The target is a lipocalin-like domain-containing protein from Flavobacteriaceae.

Target sequence: MKHIITISIIILTSCVGLKNVSNELAGKWECYHKELEDGTTKSTDLFSGEEFEYSCDGLIIELKSDFTGSESIGGITFEYKKNDSILNLGNRNYVIEKLTKTELVIRDYDSDGTNLSNFRQKFKKIE

Starting minibinder sequence: MPEELKAGDYTAYIFEVDSMGREYEVIIYKGDEIVLLSFLITETFDSLSLEEKREKFKKVVEKLQ

Backbone model:
Amino acid sequence: MKHIITISIIILTSCVGLKNVSNELAGKWECYHKELEDGTTKSTDLFSGEEFEYSCDGLIIELKSDFTGSESIGGITFEYKKNDSILNLGNRNYVIEKLTKTELVIRDYDSDGTNLSNFRQKFKKIE
Amino acid sequence: MPEELKAGDYTAYIFEVDSMGREYEVIIYKGDEIVLLSFLITETFDSLSLEEKREKFKKVVEKLQ
């Protein structure tokens, strides 16, 4: 476990220099809305026919200035980067539709057709 | 591996793509052709035995025909 601290210091030195000044992604982001790419907010259960709303309740993504991040439900940690409008969170790719100091809107980016559904998730910054 | 259900020529692949979501994503094939994209509520689906899942998928397939 203590070996992780050394790696983090190295990552900070190598990754933070030029991007830290303008990195509006850094912070804690709380998901408040989830929908399909076309704006649909509800679906039905295939087996029961029960209607449900898509939800991201409890999802907080922390993006650190050293280009590491975590998500709150699984406790999963990852590296992130932004290239133009494309945001990579570990192995997941998104299109940034909106990024302000207080709001982040991302849509699933399915460049090779492996996603069954493409969702839009809306986040507010909570520090 | 995604969970699979089979009935006749039909195969459902069921995925947990979003660890936060309360839904599984489902893709249903007939042979090699995609015939339906759908969803399942995770808590409800996980409460079913494998035998119950198979029987419910069989009923879905009957309606697709």
């Amino acid at each position: 476990m203590k070996h992780i601290i050394t790696i983090s210091i190295i990552i900070l030195t190598s990754c933070v220099g030029l991007k830290n000044v303008s990195n509006e992604l850094a912070g804690k982001w709380e998901c408040y809305h989830k929908e399909l790419e076309d704006g649909t907010t509800k679906s039905t259960d295939l087996f029961s026919g029960e209607e449900f709303e898509y939800s991201c309740d409890g999802l907080i993504i922390e993006l650190k200035s050293d280009f590491t991040g975590s998500e709150s439900i699984g406790g999963i940690t990852f590296e992130y980067k932004k290239n133009d409008s494309i945001l990579n969170l570990g192995n997941r790719n998104y299109v940034i539709e909106k990024l302000t100091k207080t709001e982040l809107v991302i849509r699933d980016y399915d460049s090779d057709g492996t996603n069954l559904s493409n969702f839009r998730q809306k986040f507010k910054k909570i520090e | 591996m995604p969970e699979e259900l089979k009935a006749g020529d039909y195969t459902a692949y069921i995925f947990e793509v979003d660890s936060m979501g309360r839904e599984y994503e489902v893709i249903i094939y007939k042979g090699d052709e995609i015939v339906l994209l759908s969803f399942l509520i995770t808590e409800t689906f996980d409460s079913l035995s494998l035998e119950e899942k198979r029987e419910k998928f069989k009923k879905v397939v009957e309606k697709l025909q």

All structures and binding outcomes here are computational predictions, not measurements.

The first variant carries K53→F in helix 2 of the binder, where the lysine only grazes target F47. Engineered into the starting design, which serves as the template, the substitution is predicted to loosen binding greatly. No reliable bound arrangement emerges, and so marginal an original contact does not explain the loss.

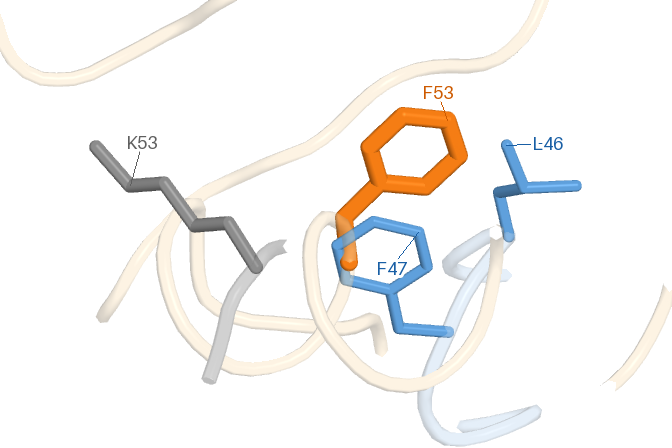
K53→F, overlaid on the template's pose near target L46 and F47, with the old side chain gray, the new one orange and target residues blue. These views use one predicted model apiece and draw its polar contacts as dashes; the text goes by what most predictions agree on, which may be fewer bonds.

In binder strand 3, E23 forms a salt bridge with target K34 and rests against target F52 and Y54. Consider E23→W, which tends to leave predicted binding alone, so the template is unchanged. The tryptophan covers target F52, Y54, S55 and F119. Elsewhere, binder F39 gains target S43 and binder M20 leaves target L59. Broader aromatic packing may offset the missing salt bridge.

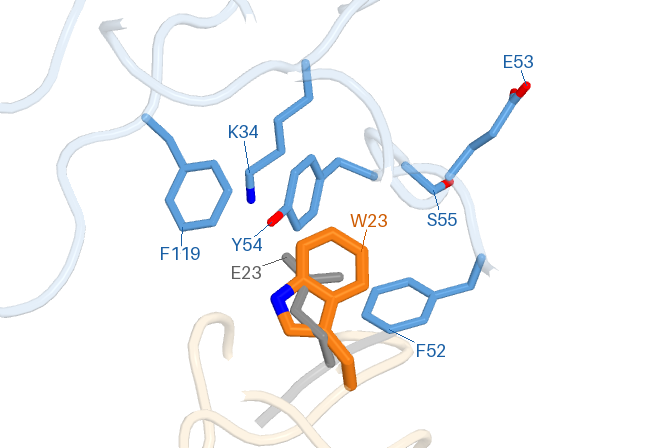
E23→W with target K34, F52, Y54, S55 and F119.

L40→M replaces a leucine in binder strand 4 that lies against target L46 and F47. The direction of predicted binding is downward. The variant cannot be placed with confidence, but a branched leucine may fit this hydrophobic patch better than a flexible methionine.

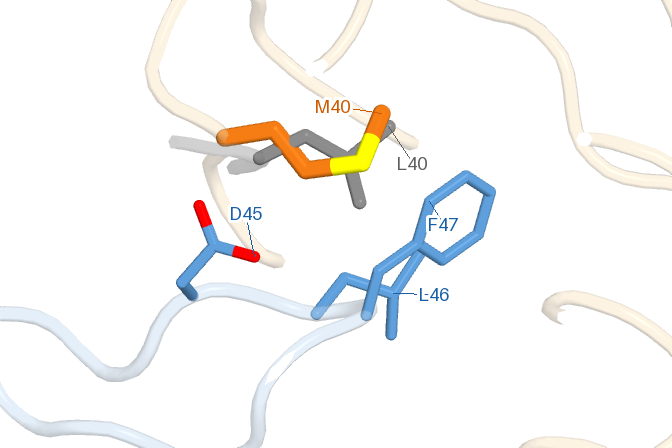
L40→M beside target D45, L46 and F47.

E23→Q removes the charge from the binder glutamate that pairs with target K34. Introduced into the template, it is expected to weaken binding. Its contacts are uncertain. Glutamine presumably gives up the ionic attraction without supplying the broad packing surface of tryptophan.

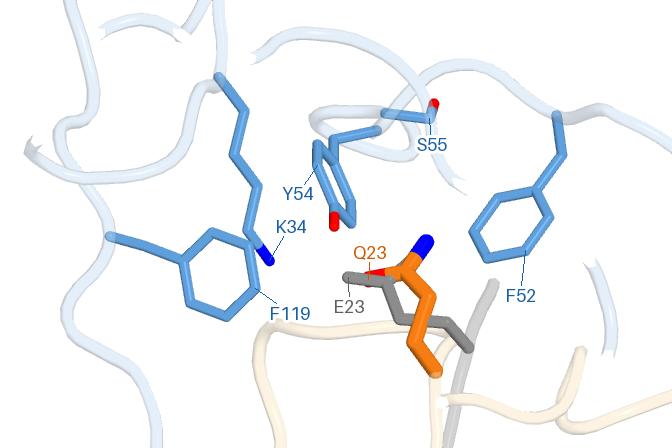
E23→Q with target K34, F52, Y54 and F119.

Binder F45, in helix 1, meets the ring of target F47. Consider F45→G, which tends to worsen modelled binding severely. No dependable pose is found. Glycine removes the aromatic contact and may also destabilize the helix.

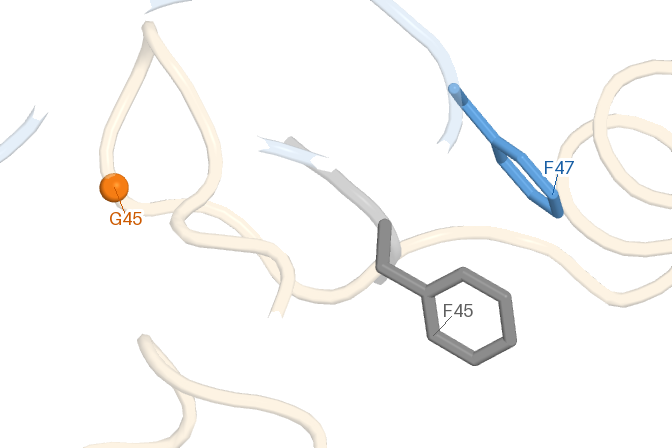
F45→G, overlaid on the template's pose beside target F47.

F45→E puts an acid in place of the same binder ring next to target F47. Predicted binding moves downward, again without a trustworthy pose. A carboxylate is a poor partner for a phenyl ring, although glutamate suits a helix better than glycine does, which could account for the smaller loss.

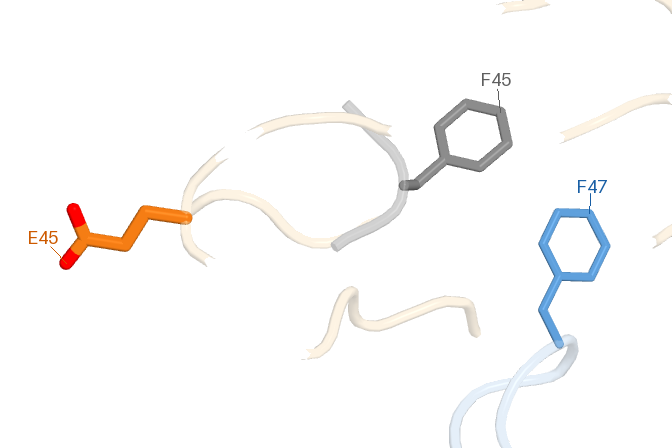
F45→E, overlaid on the template's pose beside target F47.

L5→E alters binder strand 1, where the leucine makes only glancing contact with target F47. Built into the template, the substitution is predicted to loosen binding sharply. The bound geometry is unresolved, so contacts offer no explanation. One possibility is that the charge disturbs the binder's own hydrophobic packing.

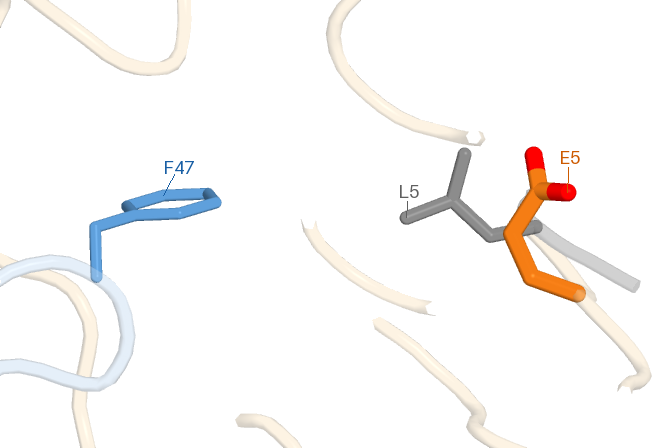
L5→E near target F47.

Binder M20 sits in a loop and touches target L59. Consider M20→Y, which tends to improve predicted binding, and this variant becomes the template. The tyrosine keeps L59, extends to target E71, I73 and R92, and hydrogen-bonds to R92, while its backbone bonds to target K34. A large ring with a polar tip seems well matched to this mixture of aliphatic and charged residues.

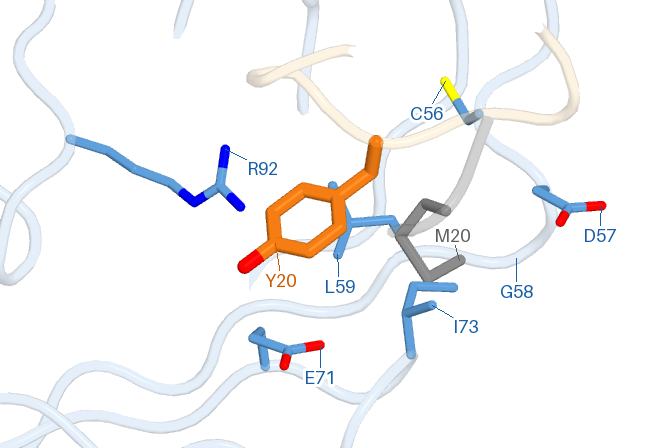
M20→Y among target L59, E71, I73 and R92.

E25→K reverses a charge in binder strand 3, where the glutamate leans on target L116 and hydrogen-bonds to the backbone and side chain of target S117. The predicted direction is upward, and the substitution is carried forward. The lysine retains only the bond to the S117 backbone. Binder D18 now contacts target R92 and Y94, while binder Y20 loses its hydrogen bond to R92. The local contacts do not explain the gain, which may reflect a resettled loop or longer-range electrostatics.

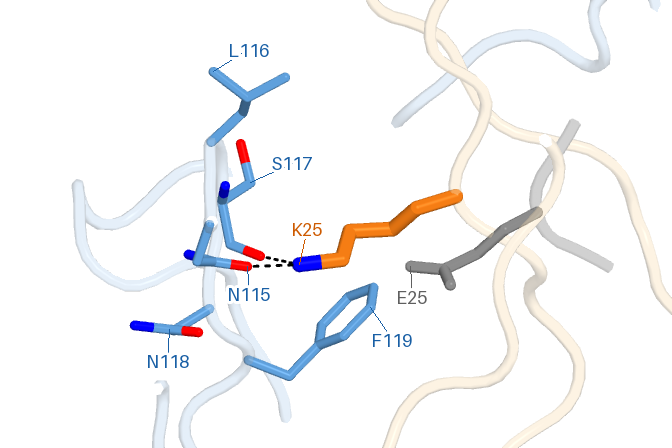
E25→K alongside target L116, S117, N118 and F119.

Y20→D exchanges the binder's loop tyrosine for a short acid. In the current template, the ring contacts target L59, I61, E71 and R92, and its backbone bonds to target K34 and Q121. Engineered into this template, the substitution greatly loosens computed binding. The aspartate forms a salt bridge with K34 but keeps none of the ring's packing, and binder D18 and S19 lose backbone bonds to target Y94 and D108, respectively. An ion pair apparently cannot replace the bulk that seats this loop.

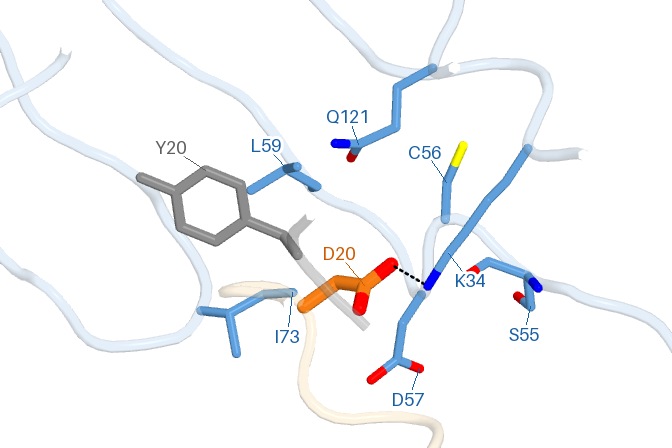
Y20→D with target K34, L59, I73 and Q121.

In binder strand 4, I41 lies against target D45 and F52 and makes a backbone hydrogen bond to D45. Consider I41→L, which tends to improve modelled binding and joins the template. Leucine has the same partners, but hydrogen bonds appear from binder S19 to target D108 and Q121, and from binder Y20 to target R92. Moving the side-chain branch away from the backbone may let the whole binder sit more favorably.

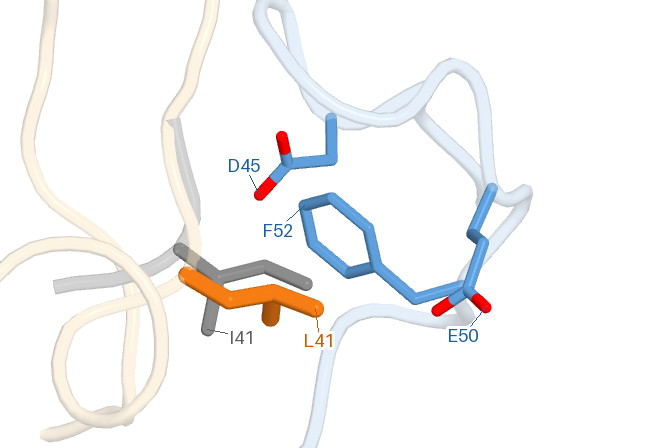
I41→L beside target D45, E50 and F52.

Y20→T shortens the binder side chain that now contacts target L59, E71 and R92 and hydrogen-bonds to R92. Predicted binding shifts downward. Threonine touches target C56, L59 and I73 but not R92, and binder D18 loses its bonds to target N93 and Y94. Retaining some nonpolar packing may be why it costs less than aspartate, while still falling short of the ring.

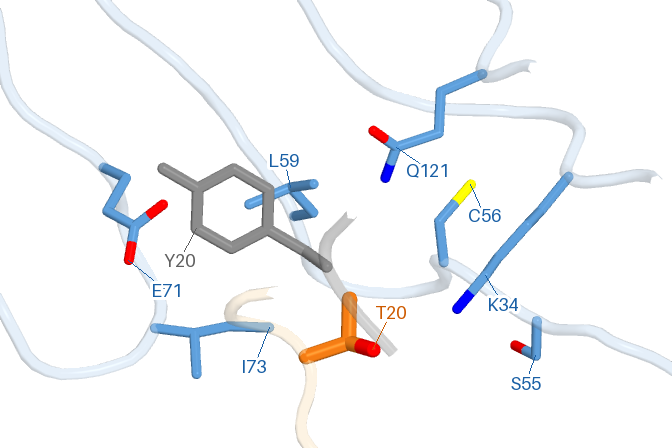
Y20→T with target C56, L59, E71 and I73.

D18→M changes a binder loop residue that rests on target R92 and Y94. The aspartate's side chain bonds to the backbone of target N93, and its own backbone bonds to Y94. Placed in the template, the substitution is predicted to weaken binding. Methionine lies along all three residues and makes backbone bonds to R92 and Y94, but the N93 bond is gone, and binder S19 loses its bonds to target D108 and Q121. The carboxylate probably helps hold the loop in register.

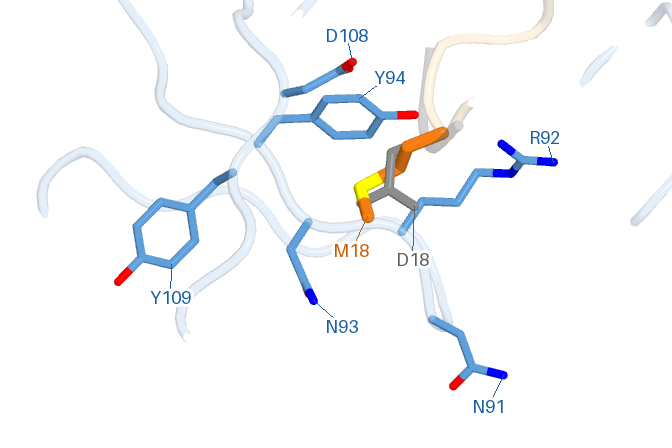
D18→M with target R92, N93, Y94 and D108.

Binder S19, in the same loop, hydrogen-bonds to target D108 and Q121 and fits against target F119 and Q121. Consider S19→R, which tends to worsen predicted binding markedly. The arginine ends up near the like charge of target R92, and binder D18 trades contacts with target R92, N93 and Y94 for a salt bridge with target K34. The serine's site is probably too small for arginine, forcing the loop to move.

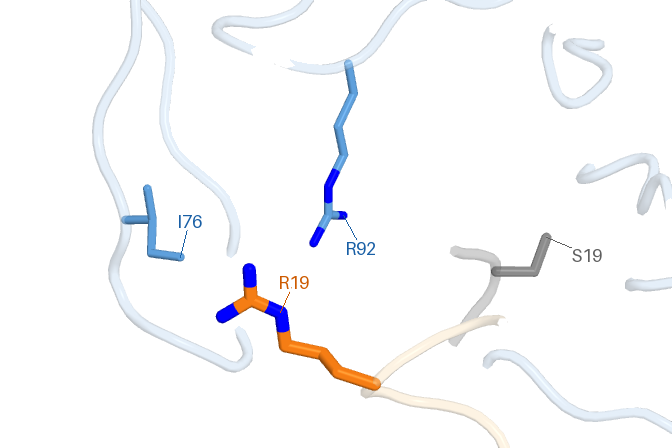
S19→R near target I76 and R92, with the template overlaid on the variant's pose.

F39→E introduces an acid into binder strand 4, where the phenylalanine contacts target L36, Y54 and F119 and pairs backbone to backbone with target L46. The direction of computed binding is upward, and the variant becomes the template. Glutamate preserves the backbone pairing and the Y54 contact while adding hydrogen bonds to target S43 and Y54. Binder V17 also gains target D108, and binder K25 gains target F119, although binder Y20 and K25 give up some hydrogen bonding. This seemingly hydrophobic site offers hydroxyl groups, which likely reward an acceptor.

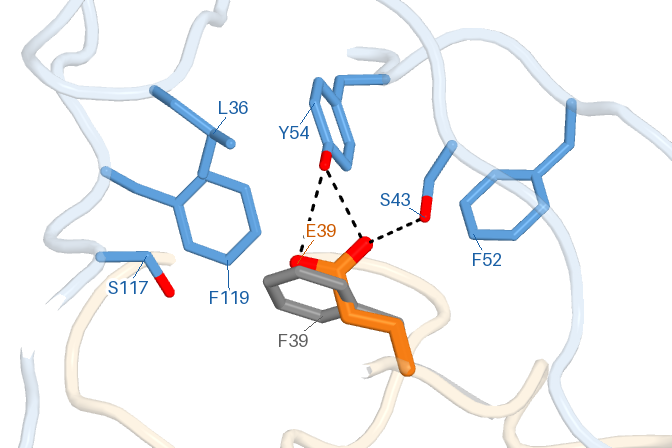
F39→E among target L36, S43, Y54 and F119.

E23→D shortens the binder glutamate that bridges to target K34 and now touches target F52 and F119. Engineered into the template, it is expected to loosen binding substantially. Aspartate keeps only F52, and contacts from binder V17 to target D108 and from binder Y20 to target R92 suffer too. Together with the tryptophan and glutamine variants, this suggests that the position needs either a charge that reaches K34 or enough packing to compensate.

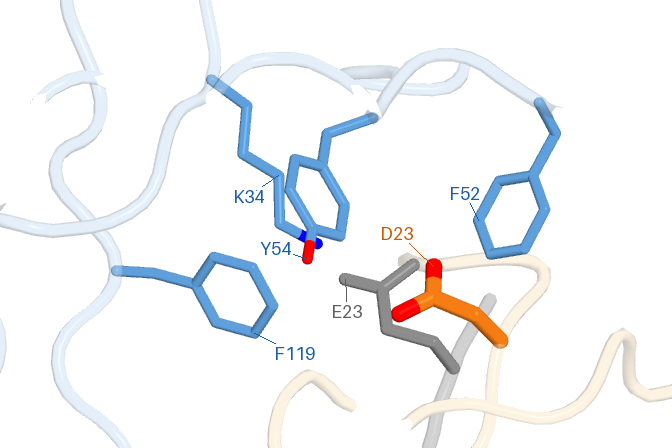
E23→D with target K34, F52, Y54 and F119.

Binder S19 still hydrogen-bonds to target D108 and Q121 in this template. Consider S19→N, which tends to make modelled binding much worse. Asparagine merely brushes target I76 and R92, binder V17 leaves target D108 and F119, and binder D18 again turns to target K34. As with arginine, the likely problem is size, since even a modestly larger polar residue is displaced.

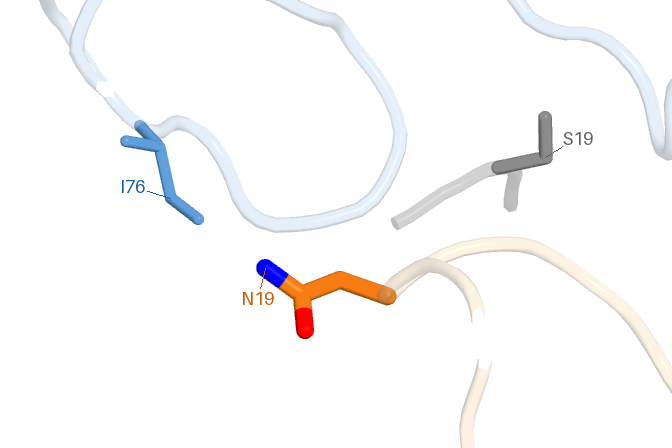
S19→N near target I76, with the template overlaid on the variant's pose.

L37→V trims a residue in binder strand 4 that rests on target L116. Predicted binding goes steeply downward. Valine makes no persistent target contact, and the binder loop rearranges, with D18 moving from target R92 to K34 and binder Y20 engaging target Q121. Leucine's reach to L116 may help fix the binder's orientation.

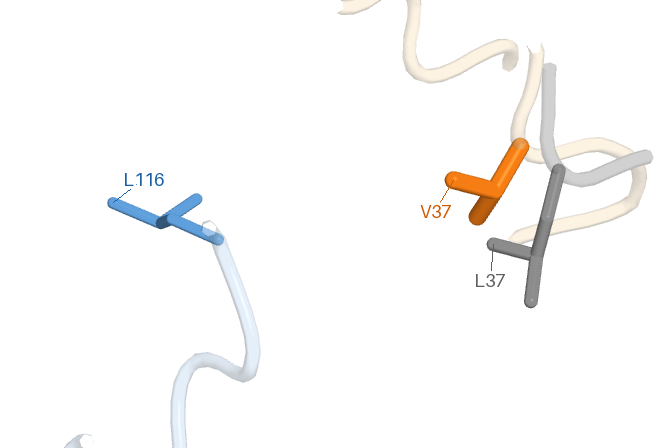
L37→V beside target L116.

D18→L replaces the binder aspartate that contacts target R92 and Y94 and bonds to the target N93 backbone. Built into the template, the substitution is predicted to loosen binding greatly. Backbone bonds to R92 and Y94 persist, but the leucine lies against target D108, Y109 and S117, and binder S19 loses its side-chain bonds to target D108 and Q121. As with methionine, a nonpolar side chain cannot make the N93 bond and appears to disrupt the neighboring serine.

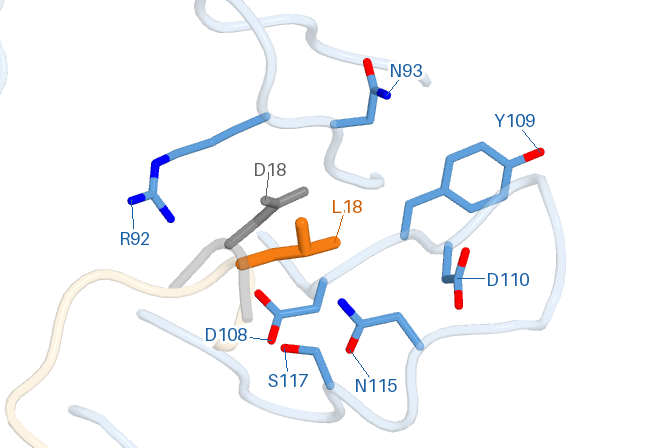
D18→L with target R92, N93, D108, Y109 and S117.

The best design combines M20→Y, E25→K, I41→L and F39→E. Its predicted binding is far better than that of the starting design, and its interface is modelled with confidence.

Final sequence: MPEELKAGDYTAYIFEVDSYGREYKVIIYKGDEIVLLSELLTETFDSLSLEEKREKFKKVVEKLQ

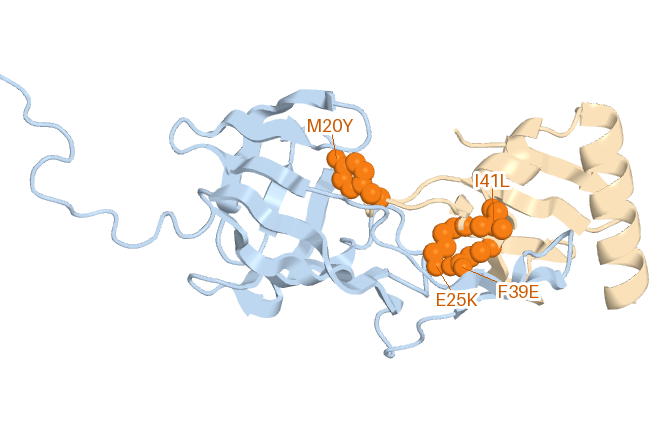
The final complex, with the target pale blue, the binder pale orange and the side chains that differ from the start as orange spheres.

The predictions favor a binder that pairs a hydrophobic cradle with a closely fitted polar loop. The cradle surrounds target L46 and F47 using binder S38, L40, F45, L48, K56, F57 and V60, with leucine preferred at 40 and phenylalanine at 45 among the residues tried. Binder strand 4 adds backbone hydrogen bonds to target D45 and L46. It does best with leucine at 41, an acceptor such as glutamate at 39 for the hydroxyls of target S43 and Y54, and a leucine at 37 that reaches target L116.

In the binder loop, the predictions favor aspartate at 18 for the target N93 backbone, a small serine at 19 for target D108 and Q121, and tyrosine at 20 to span target L59, E71, I73 and R92. Binder position 23 suits a glutamate long enough to reach target K34, although tryptophan does about as well in the starting design, and position 25 prefers lysine to glutamate. The changes to avoid in the binder are nonpolar residues at 18, larger ones at 19, shorter ones at 20, 23 or 37, glutamine at 23 and loss of the ring at 45. Binder L5 and K53 also call for caution, because a residue that scarcely meets the target can still matter greatly to predicted binding.